The target is a YraN family protein from Acetobacter.

Target sequence: MQRTSHLASRSERGRIAWQSGVNAESVAEQALLSHGWTILLRRARTPAGEIDLVALKDGRLSFIEVKKRQTHTLAVQSISERQRIRIMNGAELLLASHPQWDYDSVAFDVIVVDASNTARRIRDVFWQS

Starting binder sequence: EEEDEEDEELKREFGLSRAKFVFEHNVLRPILKALKSKLSPEELEELEIEMYEAFAELVEANGGKGDISEEEIKEAMQEVAKEFL

A model of the two together, with the target as the first chain:
Amino acid sequence: MQRTSHLASRSERGRIAWQSGVNAESVAEQALLSHGWTILLRRARTPAGEIDLVALKDGRLSFIEVKKRQTHTLAVQSISERQRIRIMNGAELLLASHPQWDYDSVAFDVIVVDASNTARRIRDVFWQS
Amino acid sequence: EEEDEEDEELKREFGLSRAKFVFEHNVLRPILKALKSKLSPEELEELEIEMYEAFAELVEANGGKGDISEEEIKEAMQEVAKEFL
């Protein structure tokens, strides 16, 4: 992401890049679309919280948390149990309210977007405790 | 130490919630869906009840804990479903 950096300070560029949750979610969405996923919901609000993306591919329905890479990002492998429970509860509510979704399995994935706007999908991290 | 106990309780809660979620969405639903053309609506309802009972027994046999793999849950429920065919 070598933009117009000659005019912006390092902290301002960092602030702009990481203040925009929409930007990271858009990068993640485009990565999913380019790999054949169908996006079912964006920023889905539930009484249990917000789910960043819901996507479907080949009968696999994935509830996706998008994370921006930060200086202190050991957090991917240590998503709190409280957050995992909240995300599962939100997923249950969305599944109940969308009985028309035709799926064979449900997964929970994390997509990490780095400063270069490269998205990487990380499987299994959500289920590991 | 009090935080350690809360973490262990949350891990237990997550494990049970995960096991139930996996049972319902990744095992029960696909089995009922695959058998929809082979069983009557009454048989499907009975099978669903039997699988819920078998899942509860599986958790109880595991000491009331949810650290049961998706494969273990699937294998147990497939055995239940075979009795309906």
């Amino acid at each position: 992401m070598q933009r117009t950096s000659h005019l912006a300070s390092r902290s301002e560029r960092g602030r702009i890049a990481w203040q925009s949750g929409v930007n990271a979610e858009s990068v993640a969405e485009q990565a999913l679309l380019s790999h054949g996923w169908t996006i079912l919901l964006r920023r889905a609000r539930t009484p249990a919280g917000e789910i960043d993306l819901v996507a479907l591919k080949d009968g696999r329905l994935s509830f996706i948390e998008v994370k921006k890479r930060q200086t202190h990002t050991l957090a991917v492998q240590s998503i709190s149990e409280r957050q995992r429970i909240r995300i599962m509860n939100g997923a249950e509510l969305l599944l109940a309210s969308h009985p028309q979704w035709d799926y064979d399995s449900v997964a929970f994935d994390v997509i990490v977007v780095d400063a270069s706007n490269t998205a990487r999908r990380i499987r299994d991290v959500f289920w590991q405790s | 130490e009090e935080e350690d106990e809360e973490d262990e309780e949350l891990k237990r809660e997550f494990g049970l919630s995960r096991a139930k979620f996996v049972f319902e969405h990744n095992v029960l639903r696909p089995i009922l869906k695959a058998l929809k053309s082979k069983l009557s609506p009454e048989e499907l309802e009975e099978l669903e009840i039997e699988m819920y009972e078998a899942f509860a027994e599986l958790v109880e046999a595991n000491g009331g804990k949810g650290d049961i793999s998706e494969e273990e849950i699937k294998e147990a429920m497939q055995e239940v479903a075979k009795e309906f065919l």

None of these binders has been made or tested, and all structures and binding effects are predictions.

## Step 1: R18H, F21Y, K33A

Consider R18H, F21Y and K33A in the binder's first helix. Predicted affinity falls far below that of the starting design, which remains the baseline. There, R18 rests on target W127, F21 sits among target M88, A91, E92, L95, V106 and F108, and K33 forms salt bridges with target D102 and D104. The variant has no reliable pose, so the damage cannot be traced to one swap.

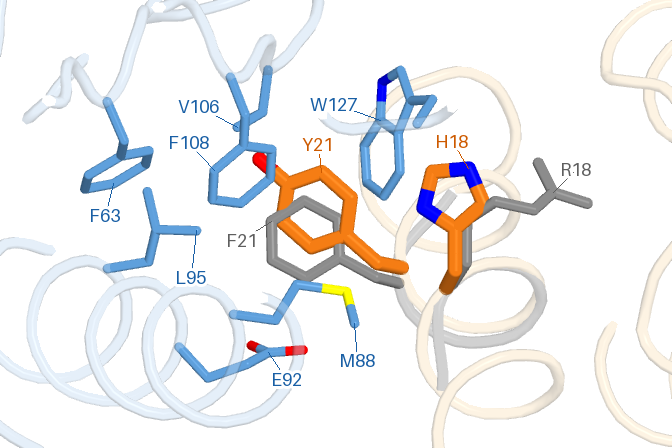
F21Y and R18H laid onto the earlier pose near target M88, L95 and W127, with old side chains gray, new ones orange and target residues blue. Each close-up shows one of several predicted models, with close polar atoms joined by dashes; a bond that most other predictions lack is treated as absent in the text.

## Step 2: F21Y, E24Q

Together, F21Y and E24Q are predicted to destabilize the complex severely, and both are dropped. Q24 removes a negative charge near target E92. Y21 hydrogen bonds to that residue's backbone but loses target A91, and binder L10, F14 and H25 also shed contacts. A hydroxyl may fit poorly in this largely hydrophobic site, though F21Y is never tried alone.

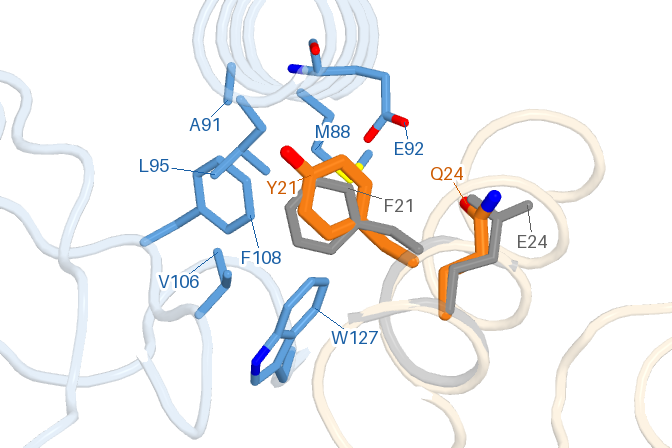
F21Y and E24Q near target A91, E92 and L95.

## Step 3: R18F, H25R

The variant with R18F and H25R is predicted to bind about as well as the baseline, which stands. F18 leaves target W127 for M88, F108 and F126. R25 turns a hydrogen bond with target E92 into a salt bridge while holding on to L95 and Y103. Contacts lost by binder E13 and F14 may offset any benefit.

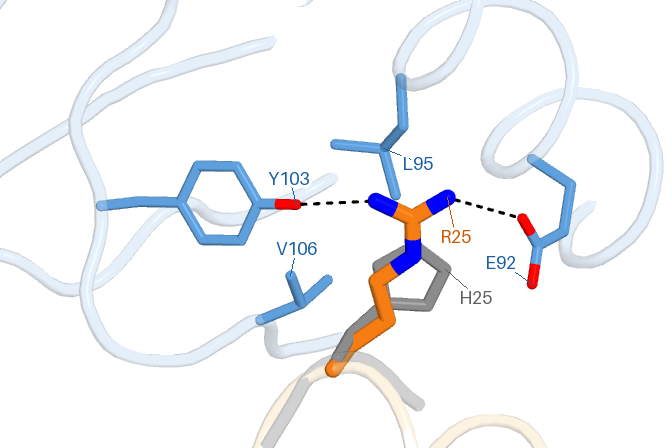
H25R near target E92, L95 and Y103.

## Step 4: V22F, R29H

With V22F and R29H installed, the design is expected to be a better binder, and it becomes the baseline. Neither V22 nor F22 steadily touches the target here. Like the arginine, H29 lies against target Y103 and hydrogen bonds to its backbone, but the bond to target W101 goes. Binder H25 gains target V106, while binder L10 and F14 lose contacts. These changes do not clearly explain the improvement.

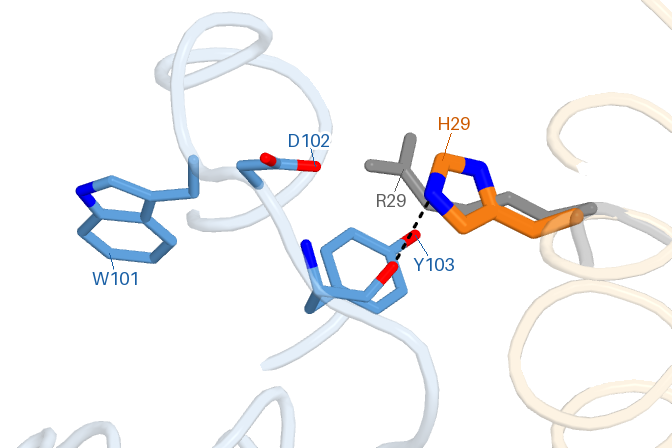
R29H beside target W101, D102 and Y103.

## Step 5: E13R, R18E, E24D

Combining E13R, R18E and E24D lowers predicted affinity, so the baseline stays. Position 13 lets go of target I85, and D24 still puts a negative charge near target E92. E18 trades target W127 for M88 and a salt bridge with R84. Binder F14 loses those same two residues, so the new bridge may come at the cost of useful packing.

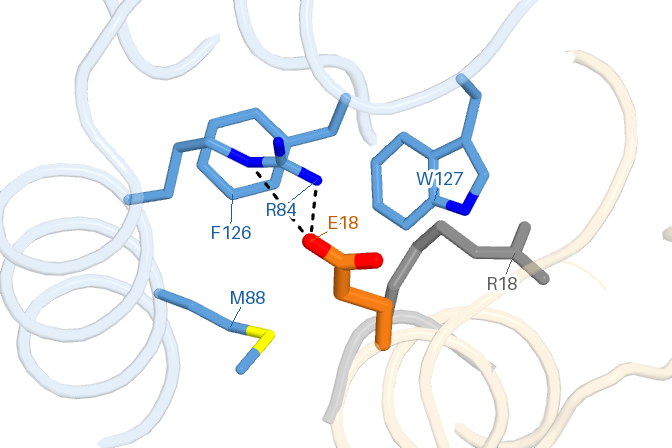
R18E near target R84, M88 and W127.

## Step 6: K33R

K33R alone is predicted to destabilize the complex greatly and is not kept. Arginine retains the charge and a hydrogen bond to the backbone of target Y103, but the salt bridges with target D102 and D104 disappear. Binder H29 also loses its hold on Y103. This acidic loop seems to suit lysine's size and geometry, with positive charge alone not enough.

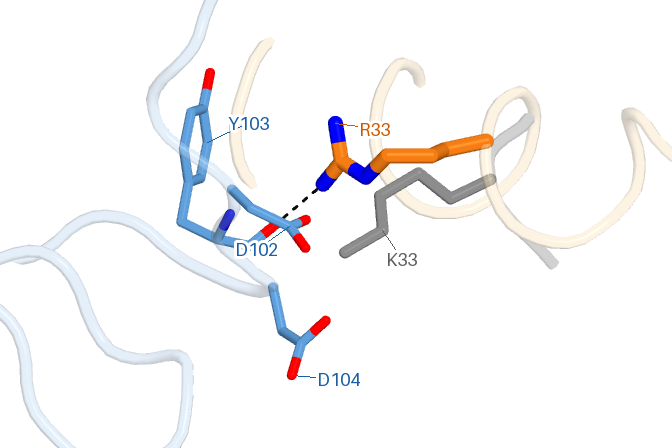
K33R beside target D102, Y103 and D104.

## Step 7: E70Q

The E70Q variant, changed in the binder's third helix, is predicted to bind better and becomes the baseline. Q70 still rests on target W127 and adds a hydrogen bond to target D124, plausibly because an amide can donate where a carboxylate would be repelled. Binder F14 regains target E81, binder S17 meets target M88, and binder R18 bonds to the backbone of target F126.

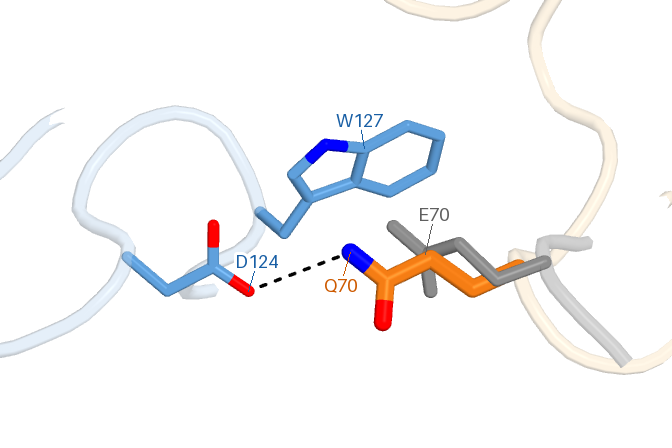
E70Q beside target D124 and W127.

## Step 8: E13I, R18S, N26F

With E13I, R18S and N26F, the design is expected to be a far poorer binder and is discarded. In the baseline, E13 touches target I85, R18 spans target M88, F126 and W127, and N26 hydrogen bonds to the backbone of target V106. Serine lacks arginine's reach, and a phenylalanine side chain cannot make that bond. Either could matter, but no dependable pose emerges.

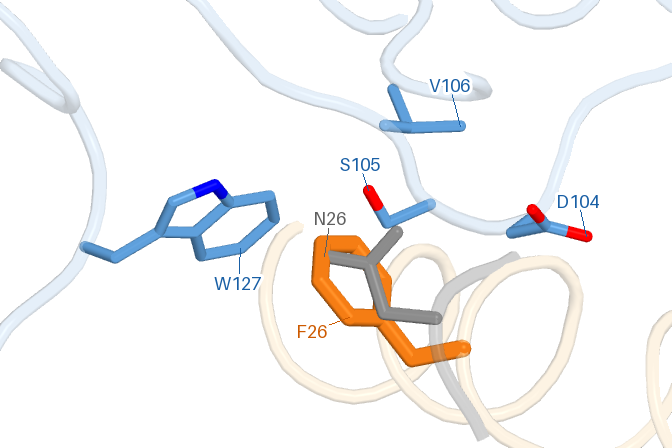
N26F near target S105 and V106.

## Step 9: E3W

Consider E3W, near the binder's N-terminus. Predicted affinity drops sharply, and the baseline holds. Neither residue has a steady target contact. Farther along the helix, S17 loses target M88 and R18 stops packing against target F126. The effect appears indirect, and the contacts do not account for its size.

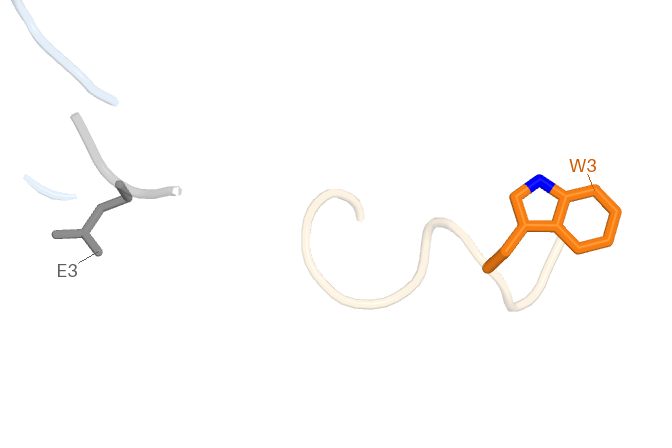
E3W, with the old binder laid onto the new pose and no target residue close enough to draw.

## Step 10: E3L, F21S

E3L with F21S is predicted to leave the complex much less stable, so neither is kept. The variant has no trustworthy pose. Serine would leave the hydrophobic site around target M88, L95 and F108 largely unfilled. However, step 9 shows that position 3 is also sensitive, so F21S cannot take all the blame.

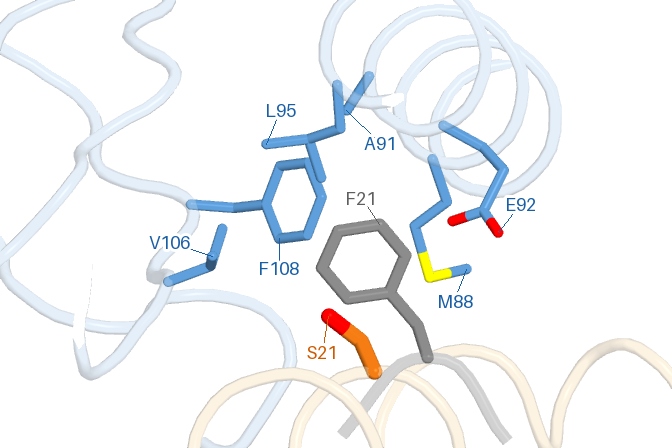
F21S laid onto the earlier pose near target M88, L95 and F108.

## Step 11: K11L, F22W, H29N

Predicted binding for K11L, F22W and H29N together is far worse, and the baseline is unchanged. L11 gives up target E81, while W22 rests on target W127, as F22 does in this baseline. N29 only grazes target Y103, losing the histidine's packing and backbone bond. Binder R18 also ends up near the positive charge of target R84, and binder E13, F14 and S17 lose contacts. Several of these changes may contribute.

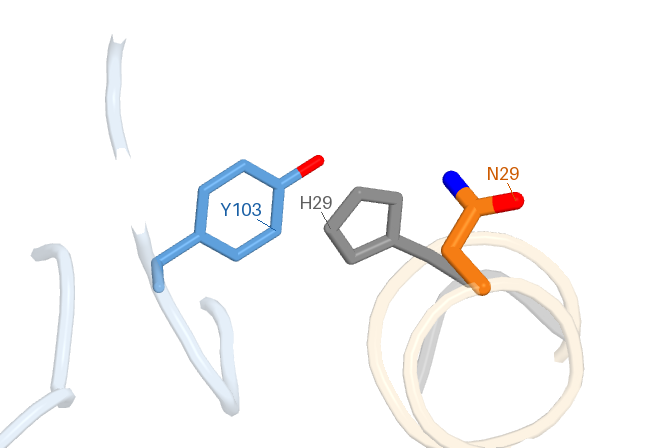
H29N beside target Y103.

## Step 12: K11R, F14Y, S17T

With K11R, F14Y and S17T installed, the design is expected to bind more tightly, and it becomes the baseline. R11 makes less contact with target E81 than lysine does. Y14 keeps the ring against target E81, R84, I85 and M88, and replaces packing on F126 with hydrogen bonds to its backbone and to R84. T17, one methyl larger than serine, adds target I85 to M88. Polar partners for the hydroxyl and extra packing are plausible causes, though no swap is isolated.

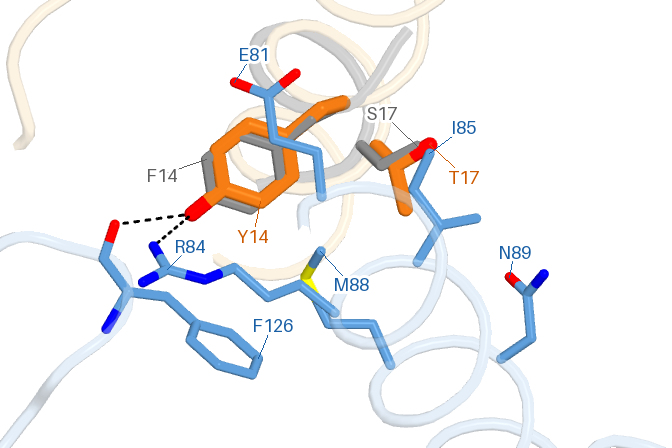
F14Y and S17T near target R84, I85, M88 and F126.

## Step 13: E8K, L10V, K74R

Combining E8K, L10V and K74R leaves predicted affinity about level, and the baseline stays. Binder positions 8 and 74 have no steady target contact before or after. V10 reaches target E81 and R82 just as leucine does. Binder P30 loses target D104 at no evident cost.

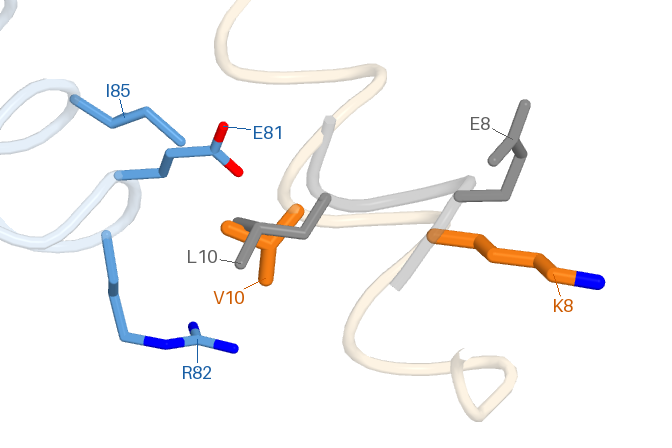
L10V and E8K, with target E81, R82 and I85.

## Step 14: L10K, Y14K, R18N

L10K, Y14K and R18N are predicted to destabilize the complex severely and are dropped. K10 loses target R82 and only brushes E81. K14 gives up tyrosine's hydrogen bonds and its packing on target I85 and M88, and brings a positive charge close to target R84. N18 bonds to target R84 and the F126 backbone but no longer covers M88. Lost packing and charge repulsion likely outweigh the new bond.

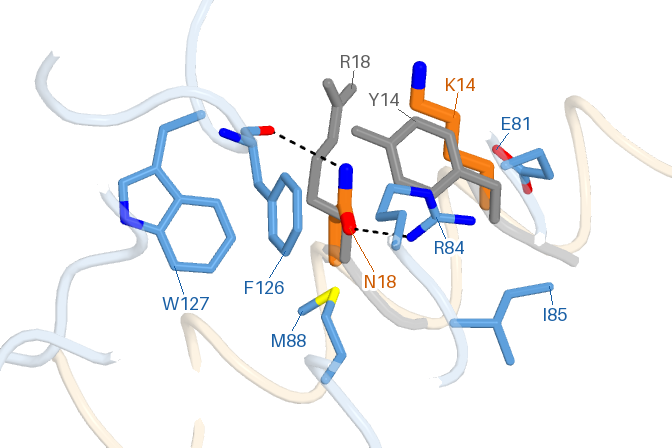
Y14K and R18N near target R84, I85, M88 and F126.

## Step 15: L10V, E79K

The variant with L10V and E79K is predicted to bind much like the baseline, which is retained. V10 again lies against target E81 and R82, suggesting that a smaller hydrophobic residue suffices. Position 79, in the binder's third helix, has no steady target contact with either charge. Binder R11 settles onto target E81 without apparent benefit.

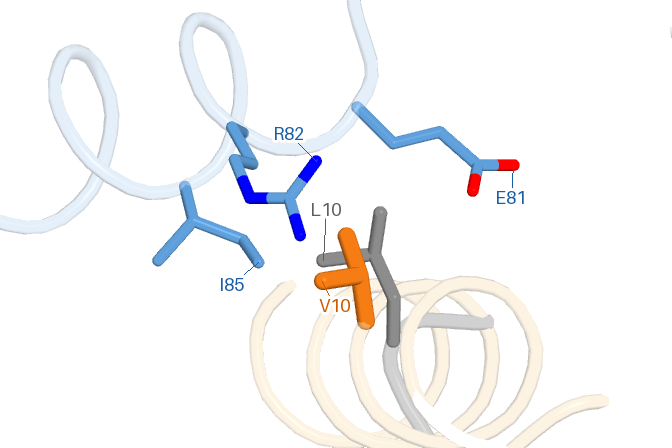
L10V near target E81, R82 and I85.

## Step 16: E8K, I68V

With E8K and I68V, the design is expected to be an equivalent binder, so neither is carried forward. Position 8 again makes no steady target contact. In a binder loop, I68 and V68 both only skim target W127, leaving little to gain or lose.

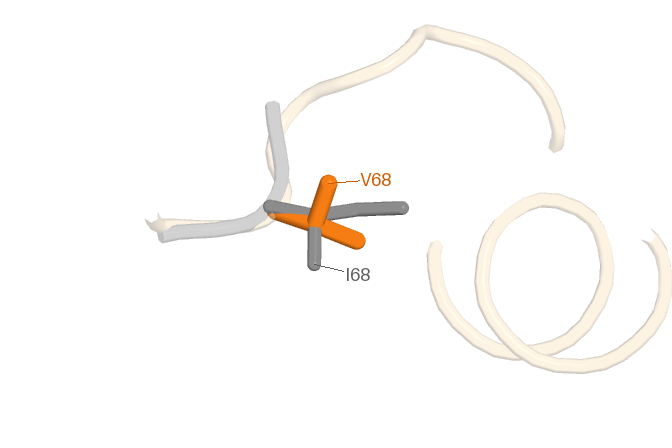
I68V, with no target residue close enough to draw.

## The final design

The best design comes from step 12 and carries K11R, F14Y, S17T, V22F, R29H and E70Q. It is predicted to bind far better than the start, with a confidently modelled interface.

Final binder sequence: EEEDEEDEELRREYGLTRAKFFFEHNVLHPILKALKSKLSPEELEELEIEMYEAFAELVEANGGKGDISQEEIKEAMQEVAKEFL

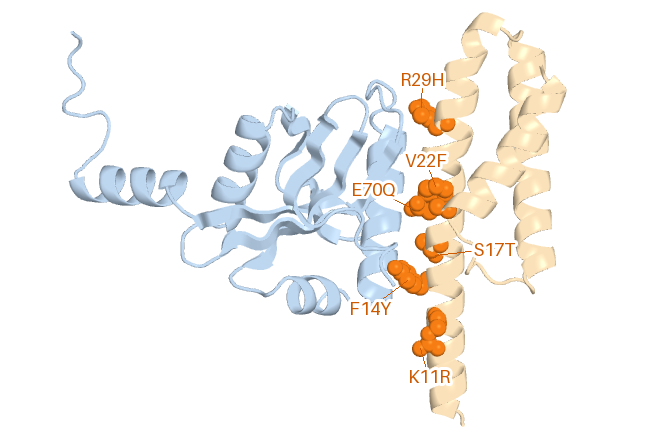
The whole final complex, with the target pale blue, the binder pale orange and side chains that differ from the start as orange spheres.

## What this target wants

The predictions favor a long binder helix that covers the target's helix from E81 to L95 and continues to its acidic loop. Along the target helix, the favored binder residues are leucine or valine at 10, tyrosine at 14, threonine at 17 and phenylalanine at 21. Binder R18 and F22 cover target W127, and H25 bonds to target E92 and Y103, although F18 with R25 does about as well. Farther on, binder N26 and H29 hydrogen bond to the target backbone, and K33 pairs with target D102 and D104. Much of this evidence comes from combined swaps.

Single swaps give the firmest predictions: glutamine over glutamate at binder position 70, beside target D124, lysine over arginine at 33, and no tryptophan at 3. More tentatively, the predictions argue against tyrosine or serine at 21, lysine at 14 near target R84, and new salt bridges that displace hydrophobic packing.